Design review of a minibinder against Vibrio cholerae CueR

The target was the HTH merR-type domain of the transcriptional regulator CueR from Vibrio cholerae.

Target sequence: MNISQIAKLTSLTAKSIRLYEEKGLIIPPLRSESGYRTYTQQHVDDLLLIARCRRVGFSLDECKAMLTL

Starting minibinder: SERELAAILRLLIGKVARFPEDEGEVGRVFLLLMGHANPDPDTVKRVLERLYREARGADREAARALLEVLPEYKRQAAARRAAAQ

The predicted pose of the binder on its target:
């Protein structure tokens, strides 16, 4: 699925999803033959966990620690 | 590792201790994290019980709240194992 589809499914902005990729909270998505980011169900599940952790008020570093458990 | 598990559980306990109104939401984060990491439920119980014994005041009350969510994690873990068969 593309960036617009995963942003809608997770209720996150594309900016936040790219930030989490940059910070190493999610595995970098594979690129399509056209060069666009291609996301998986694993990315959806990880982003939903990050979103809930962030909503409760955990920092990005705390969220990263939680995801690497 | 149990060290990493204990560190994460302390973060959840601290959040509930400081913001008791968020107990429900932190309980949901606990279940999502445990589902993601899938640790042995007996290990989680043992570590949580240790944190409860060491805690005082609001931290002890928060650790008890997480212990009350633990049976739900055990049910979810058992359901995942059954579905994989």
């Amino acid at each position: 699925m593309n960036i617009s589809q995963i942003a809608k499914l997770t209720s996150l902005t594309a900016k936040s999803i790219r930030l989490y990729e940059e910070k190493g909270l999610i595995i970098p998505p594979l690129r399509s033959e056209s060069g666009y980011r291609t996301y998986t169900q694993q990315h959806v599940d990880d982003l939903l966990l990050i979103a809930r952790c962030r909503r409760v008020g955990f920092s990005l570093d705390e969220c990263k620690a939680m995801l690497t458990l | 590792s149990e060290r990493e598990l204990a560190a994460i559980l302390r973060l959840l306990i601290g959040k509930v201790a400081r913001f008791p109104e968020d107990e429900g939401e932190v309980g949901r984060v606990f279940l999502l994290l445990m589902g993601h990491a899938n640790p042995d439920p007996d290990t989680v119980k043992r570590v949580l019980e240790r944190l409860y014994r060491e805690a005082r005041g609001a931290d002890r009350e928060a650790a008890r709240a997480l212990l009350e969510v633990l049976p739900e994690y055990k049910r979810q873990a058992a359901a995942r194992r059954a579905a994989a068969q």

All structures were computer models of the binder with its target, and all binding outcomes were predictions drawn from them rather than measurements.

Trial 1 made I8W, R28W and L33I in the starting binder. I8, on helix 1, had rested against target A65, M66 and L69. On helix 2, R28 had sat near the like-charged target R52, and L33 against target L49 and M66. The combination was predicted to diminish binding greatly. The model found no reliable placement for the binder; two tryptophans may have crowded the interface, but no edit could be singled out. The start remained the working design.

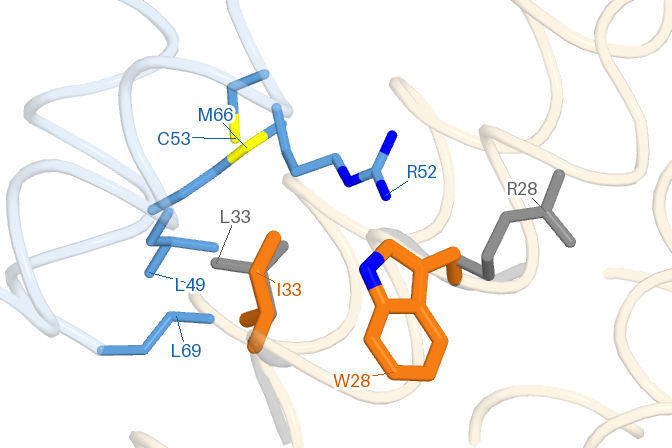
L33I and R28W near target L49, R52 and M66, with old side chains in gray, new ones in orange and target residues in blue. In every panel, a dashed line is a polar contact in that particular model; the text counts only contacts that most of the models share.

Trial 2 made K15I on helix 1, where the lysine had touched target V56 and F58 and hydrogen-bonded to the backbone of G57. Predicted affinity was far lower, and the edit was dropped. No convincing complex formed. An isoleucine side chain cannot donate a hydrogen bond, so the lysine's reach and polar tip probably mattered.

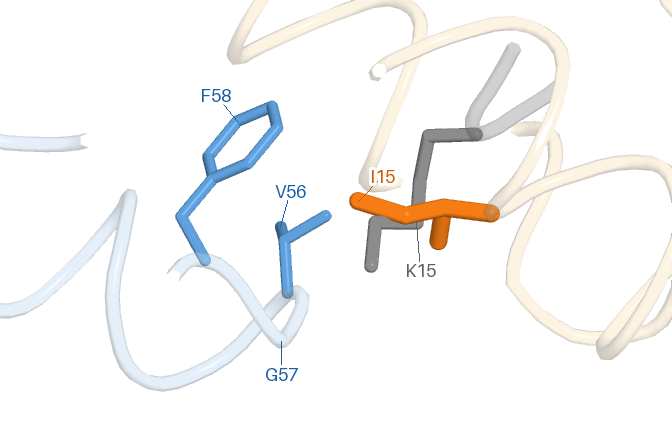
K15I beside target V56, G57 and F58.

Trial 3 made L33T, replacing the helix 2 leucine that lay against target L49 and M66. The edit was predicted to boost binding and entered the working design. T33 kept only the M66 contact, but binder V29 also reached M66, and binder H36 gained hydrogen bonds to target D46 and the backbone of L67. The smaller side chain may have let the helix settle into a better position.

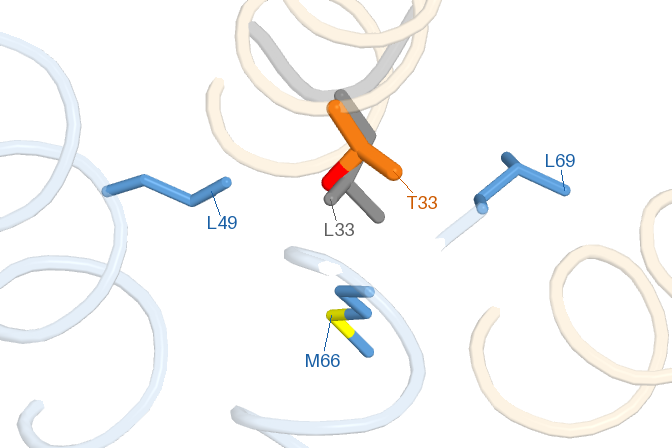
L33T with target L49, M66 and L69.

Trial 4 combined E4V on helix 1 with L32E and A37F on helix 2. E4 had grazed target L69, L32 had lain against target L49 and R52, and A37 had contacted L69. By the model, this variant was much less likely to bind, and it was set aside. It had no dependable bound structure. A charge beside the nonpolar L49 or a large ring in an alanine's space could each have been responsible.

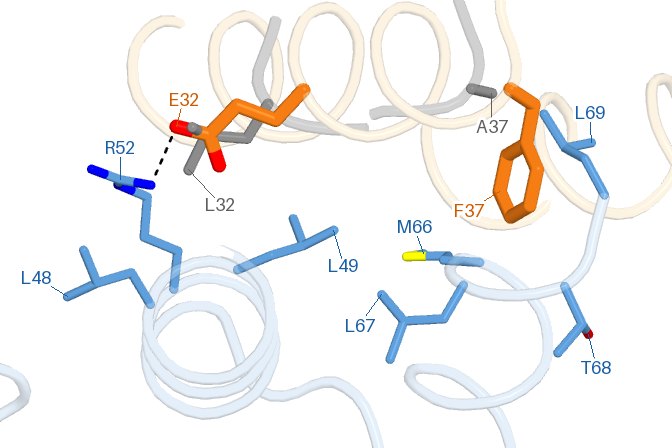
A37F and L32E among target L49, R52, L67 and L69.

Trial 5 made E4M, L11Y and H36L. On helix 1, E4 had only brushed target L69, while L11 had leaned on target E62. H36 had touched target L49 and L67 besides making its hydrogen bonds. The set was predicted to be very damaging and was not kept. The binder's position became uncertain. Losing the histidine's polar bonds was a plausible cause, though it was not tested alone.

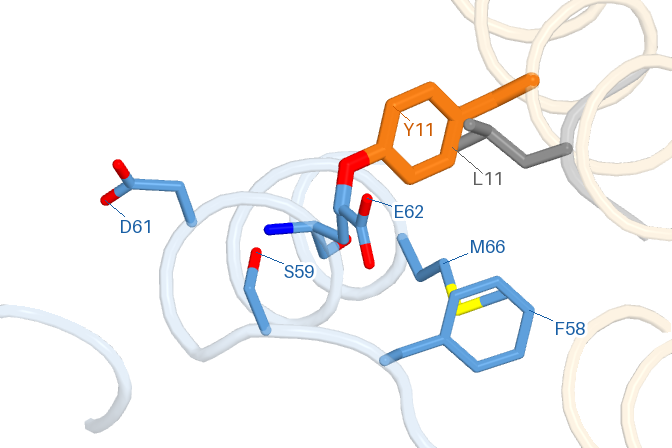
L11Y near target F58, E62 and M66.

Trial 6 made L12M at a helix 1 position that had contacted target F58. The edit was predicted to be harmless but no gain, so the working design kept its leucine. M12 touched target M66 instead, and binder L32 lost target L49. The flexible methionine seemed to trade one nonpolar contact for another.

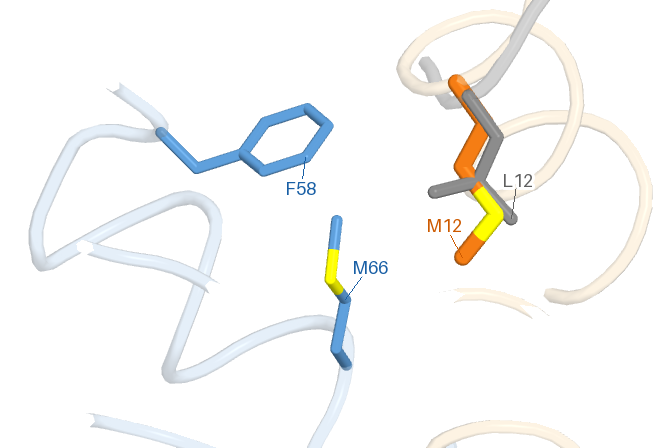
L12M with target F58 and M66.

Trial 7 made R28Q, replacing the arginine that lay against target R52 despite their shared positive charge. Predicted affinity was essentially unchanged, and R28 stayed. Q28 still touched R52, while binder H36 lost its hydrogen bond to target D46. Either the repulsion cost little, or its relief was offset elsewhere.

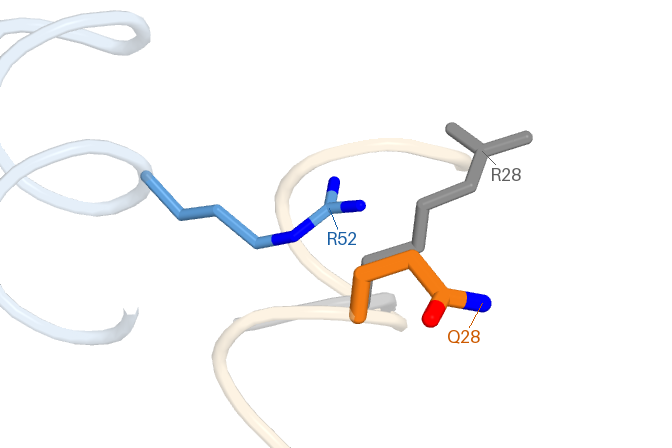
R28Q beside target R52.

Trial 8 made L32V, shortening the helix 2 side chain that spanned target L49 and R52. This was predicted to be tolerated, without an advantage that would carry it forward. V32 retained only L49, and binder H36 lost its bond to the target L67 backbone. The full length of leucine appeared unnecessary here.

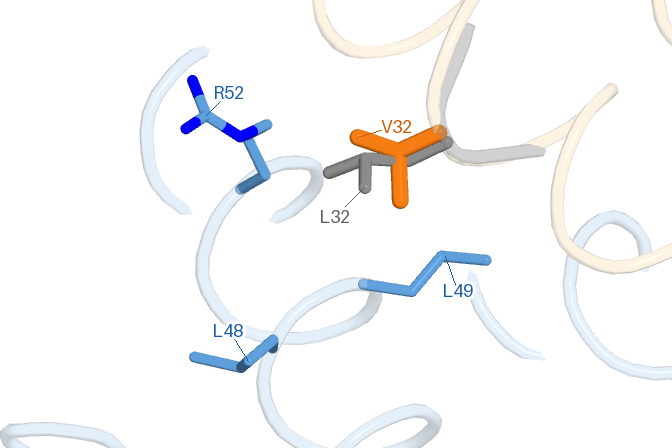
L32V near target L48, L49 and R52.

Trial 9 made I8W alone, at the isoleucine that met target A65, M66 and L69. The edit was predicted to be harmful and was rejected. W8 reached target C53 and F58 while keeping M66 and L69, and its neighbors rearranged. Binder L11 moved from target E62 to F58, V29 moved from target C53 to V56, T33 gained target L49, and L5 lost target L69. The large ring probably made room for itself by shifting the binder into a poorer overall fit.

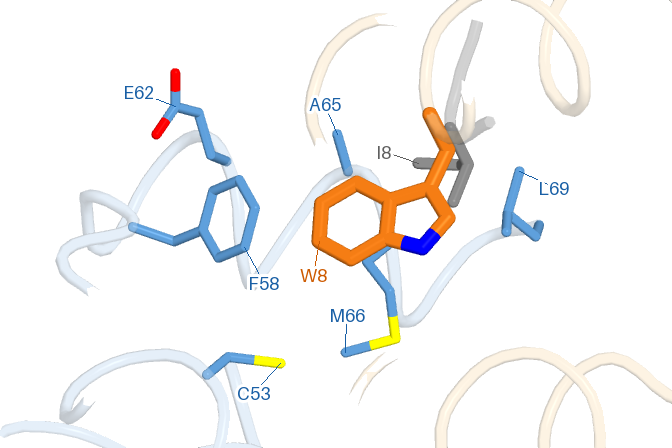
I8W among target C53, F58, A65, M66 and L69.

Trial 10 combined L11W, E25Y and M34V. L11 had touched target E62. On helix 2, E25 had formed a salt bridge with target R52 and contacted V56, while M34 had skimmed target L69. Predicted affinity fell sharply, and the working design stood. No trustworthy complex emerged. Removal of the salt bridge and the added aromatic bulk were both reasonable suspects.

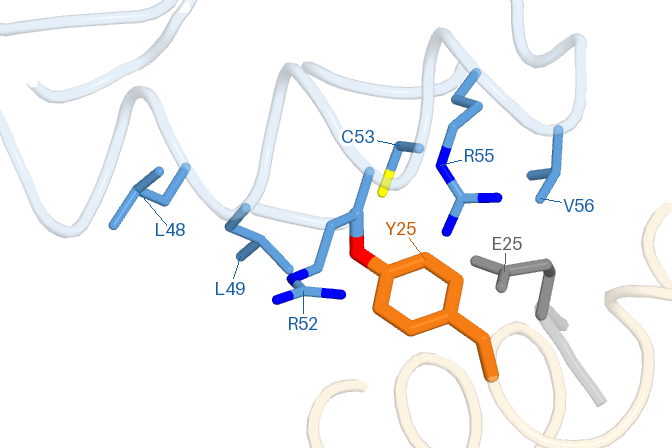
E25Y near target R52, R55 and V56.

Trial 11 made A7H, I8V and L32A. A7, on helix 1, had no lasting target contact, I8 had met target A65, M66 and L69, and L32 had spanned target L49 and R52. Together the edits were predicted to be advantageous, and all three joined the working design. V8 kept the isoleucine's partners, H7 grazed A65, and A32 made only faint contact with L49 and R52. Binder L12 gained M66, although H36 lost its bond to the target L67 backbone. Smaller residues at 8 and 32 may have eased the fit, but the credit could not be divided.

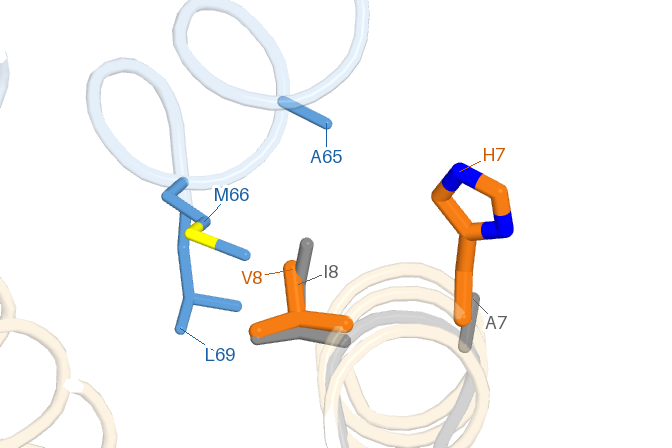
I8V and A7H beside target A65, M66 and L69.

Trial 12 made L11K, K15R and A32L. L11 had contacted target E62 and M66, K15 had bonded to the target G57 backbone and touched F58, and A32 had sat at the fringe of target L49 and R52. The variant was less likely to bind, by the model, and was discarded. K11 formed a salt bridge with E62, R15 moved its hydrogen bond to the target V56 backbone, L32 touched R52, and binder V29 gained F58. However, binder positions 11 and 12 both lost M66, and that lost nonpolar cover may have outweighed the new charge pair.

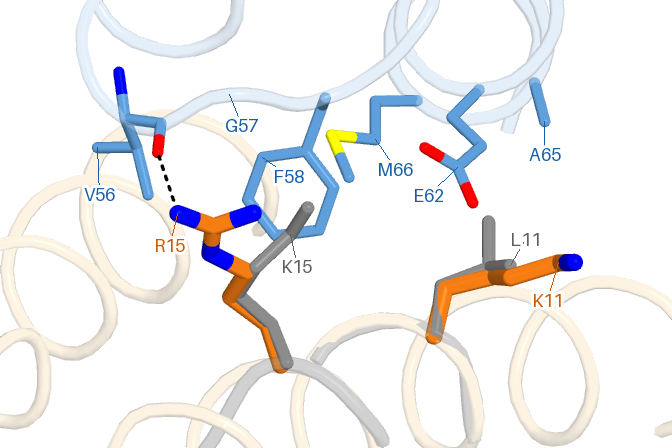
K15R and L11K with target V56, G57, F58, E62 and M66.

Trial 13 made R28D, reversing the positive charge that sat near target R52. The edit was predicted to be neutral and was not adopted. D28 lay against R52 and formed a salt bridge with it, while binder L12 lost target M66. Taken with R28Q, this suggested that charge at position 28 had little net influence.

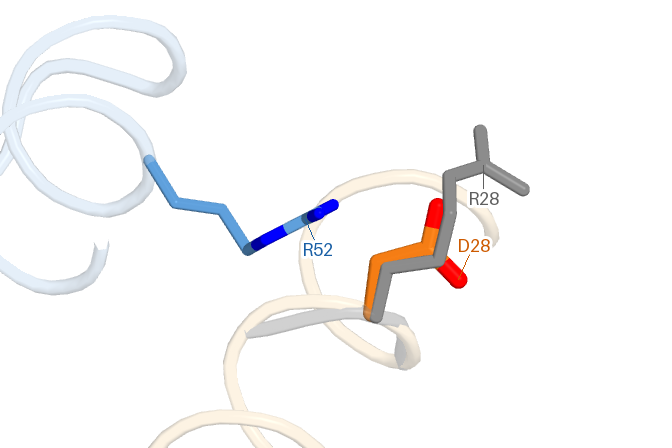
R28D beside target R52.

Trial 14 combined K15R, V29L and R53E. K15 had engaged target G57 and F58, and V29, on helix 2, had nestled among target R52, C53, V56 and M66. Binder R53, on helix 3, had no stable target contact. Predicted affinity stayed about level, leaving the working design as it was. R15 again bonded to the V56 backbone, L29 added F58, and E53 did not engage the target. Arginine seemed a workable substitute at 15, unless the other edits masked a cost.

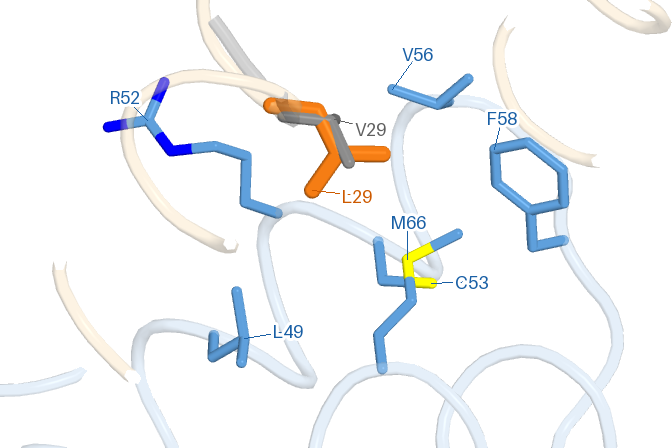
V29L among target R52, C53, V56, F58 and M66.

Trial 15 made L11N, A32E and T33M. L11 had covered target E62 and M66, A32 had lightly touched target L49 and R52, and T33 had rested on M66. The edits were predicted to diminish binding severely and were dropped. The model could not settle on a bound arrangement. Glutamate at 32 had also featured in trial 4, but a polar residue at 11 or renewed bulk at 33 could equally have contributed.

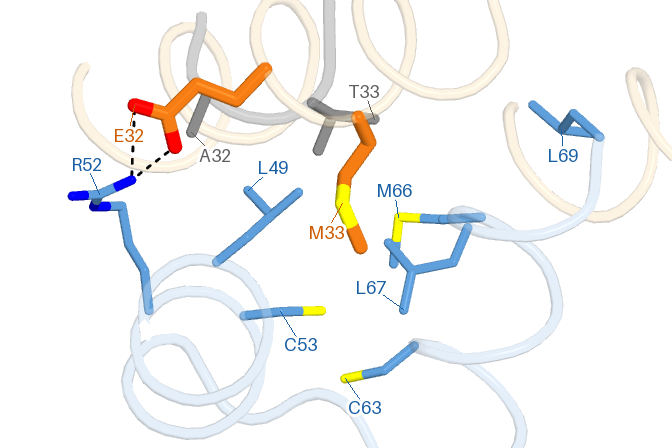
T33M and A32E near target L49, R52 and M66.

Trial 16 made K15L, A32F and H36I. K15 had hydrogen-bonded to the target G57 backbone, A32 had grazed target L49 and R52, and H36 had bonded to target D46 while touching L49 and L67. This variant was far less likely to bind, by the model, and went no further. It yielded no reliable contacts to inspect. Both hydrogen-bonding side chains had become nonpolar, and the K15I result suggested that the edit at 15 might have been enough to cause the loss.

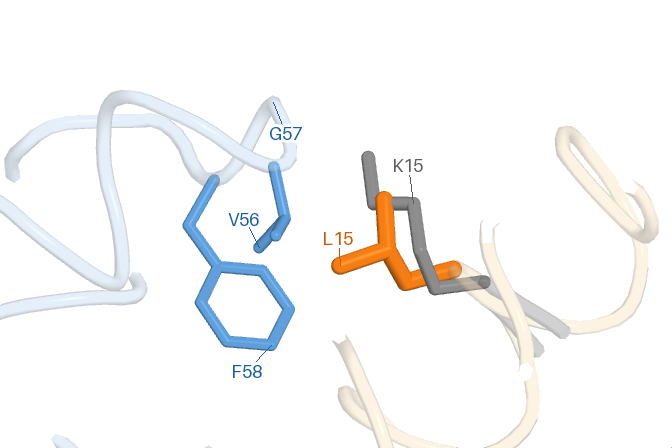
K15L beside target V56, G57 and F58.

Trial 17 made P39M in the loop after helix 2, where the proline had no consistent contact with the target. The edit was predicted to be slightly helpful and was taken into the working design. M39 lay against target L69, and binder M34 now did too. The small gain probably came from enclosing that leucine more fully, perhaps aided by a more flexible loop.

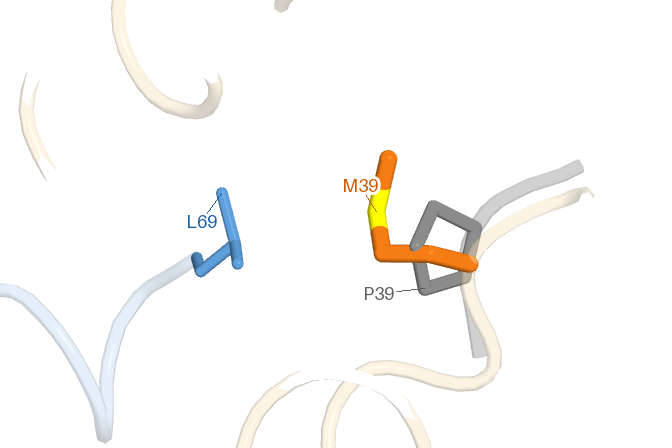
P39M beside target L69.

Trial 18 made T33Y at the helix 2 threonine that touched target M66. Predicted affinity was lower, so threonine was retained. Y33 contacted both M66 and target L69, and binder E4 also gained L69, but binder L5 and V8 lost L69 and L11 lost M66. The ring likely displaced helix 1, in keeping with the earlier benefit of a smaller residue at 33.

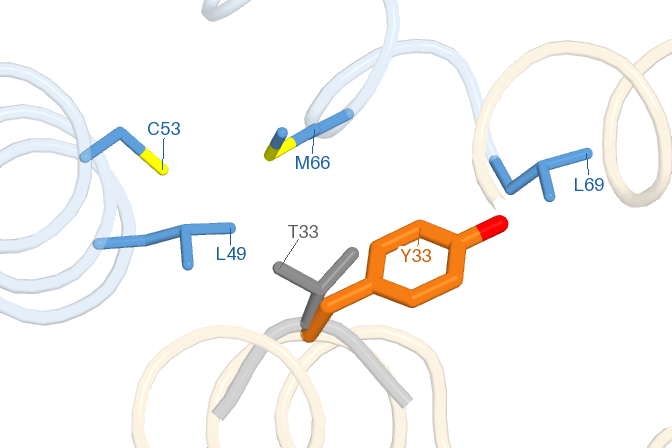
T33Y among target L49, C53, M66 and L69.

The best design overall was the one from trial 17, carrying A7H, I8V, L32A, L33T and P39M. Its predicted affinity was far higher than that of the start, and its interface was modeled with confidence.

Final sequence: SERELAHVLRLLIGKVARFPEDEGEVGRVFLATMGHANMDPDTVKRVLERLYREARGADREAARALLEVLPEYKRQAAARRAAAQ

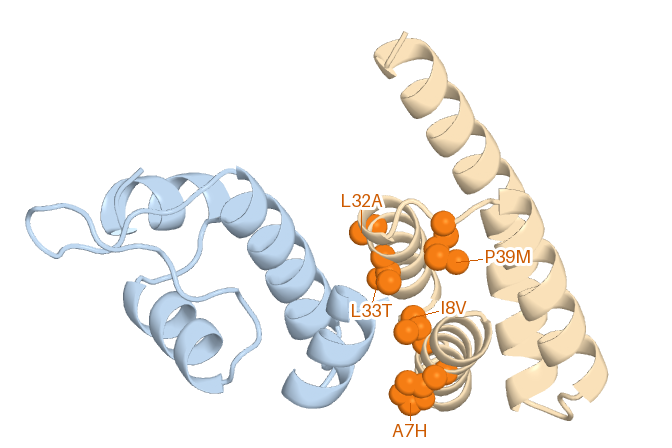
The final complex, with the target in pale blue, the binder in pale orange and side chains that differ from the start as orange spheres.

The predictions favored a binder that covered the target's nonpolar surface with small and medium side chains. On helix 1, L5, V8, L11 and L12 together covered target F58, A65, M66 and L69. On helix 2, V29 met target R52, C53 and V56, and T33 met M66, while M34, A37 and the loop's M39 gathered around L69. Threonine at 33 and, more modestly, methionine at 39 were each supported by a single edit, whereas H7, V8 and A32 were supported only as a group.

The favored designs also kept polar links from binder K15 to the target G57 backbone, E25 to target R52, and H36 to target D46. The case for a long hydrogen-bond donor at 15 was the clearest, since the acid at 25 and the histidine at 36 were only ever replaced alongside other edits. Position 28 accepted positive, neutral or negative residues, and an added salt bridge did not assure a predicted gain. The model argued against large aromatic residues at 8 and 33 and a nonpolar residue at 15. With less certainty, it also disfavored glutamate at 32 and replacing the leucine at 11.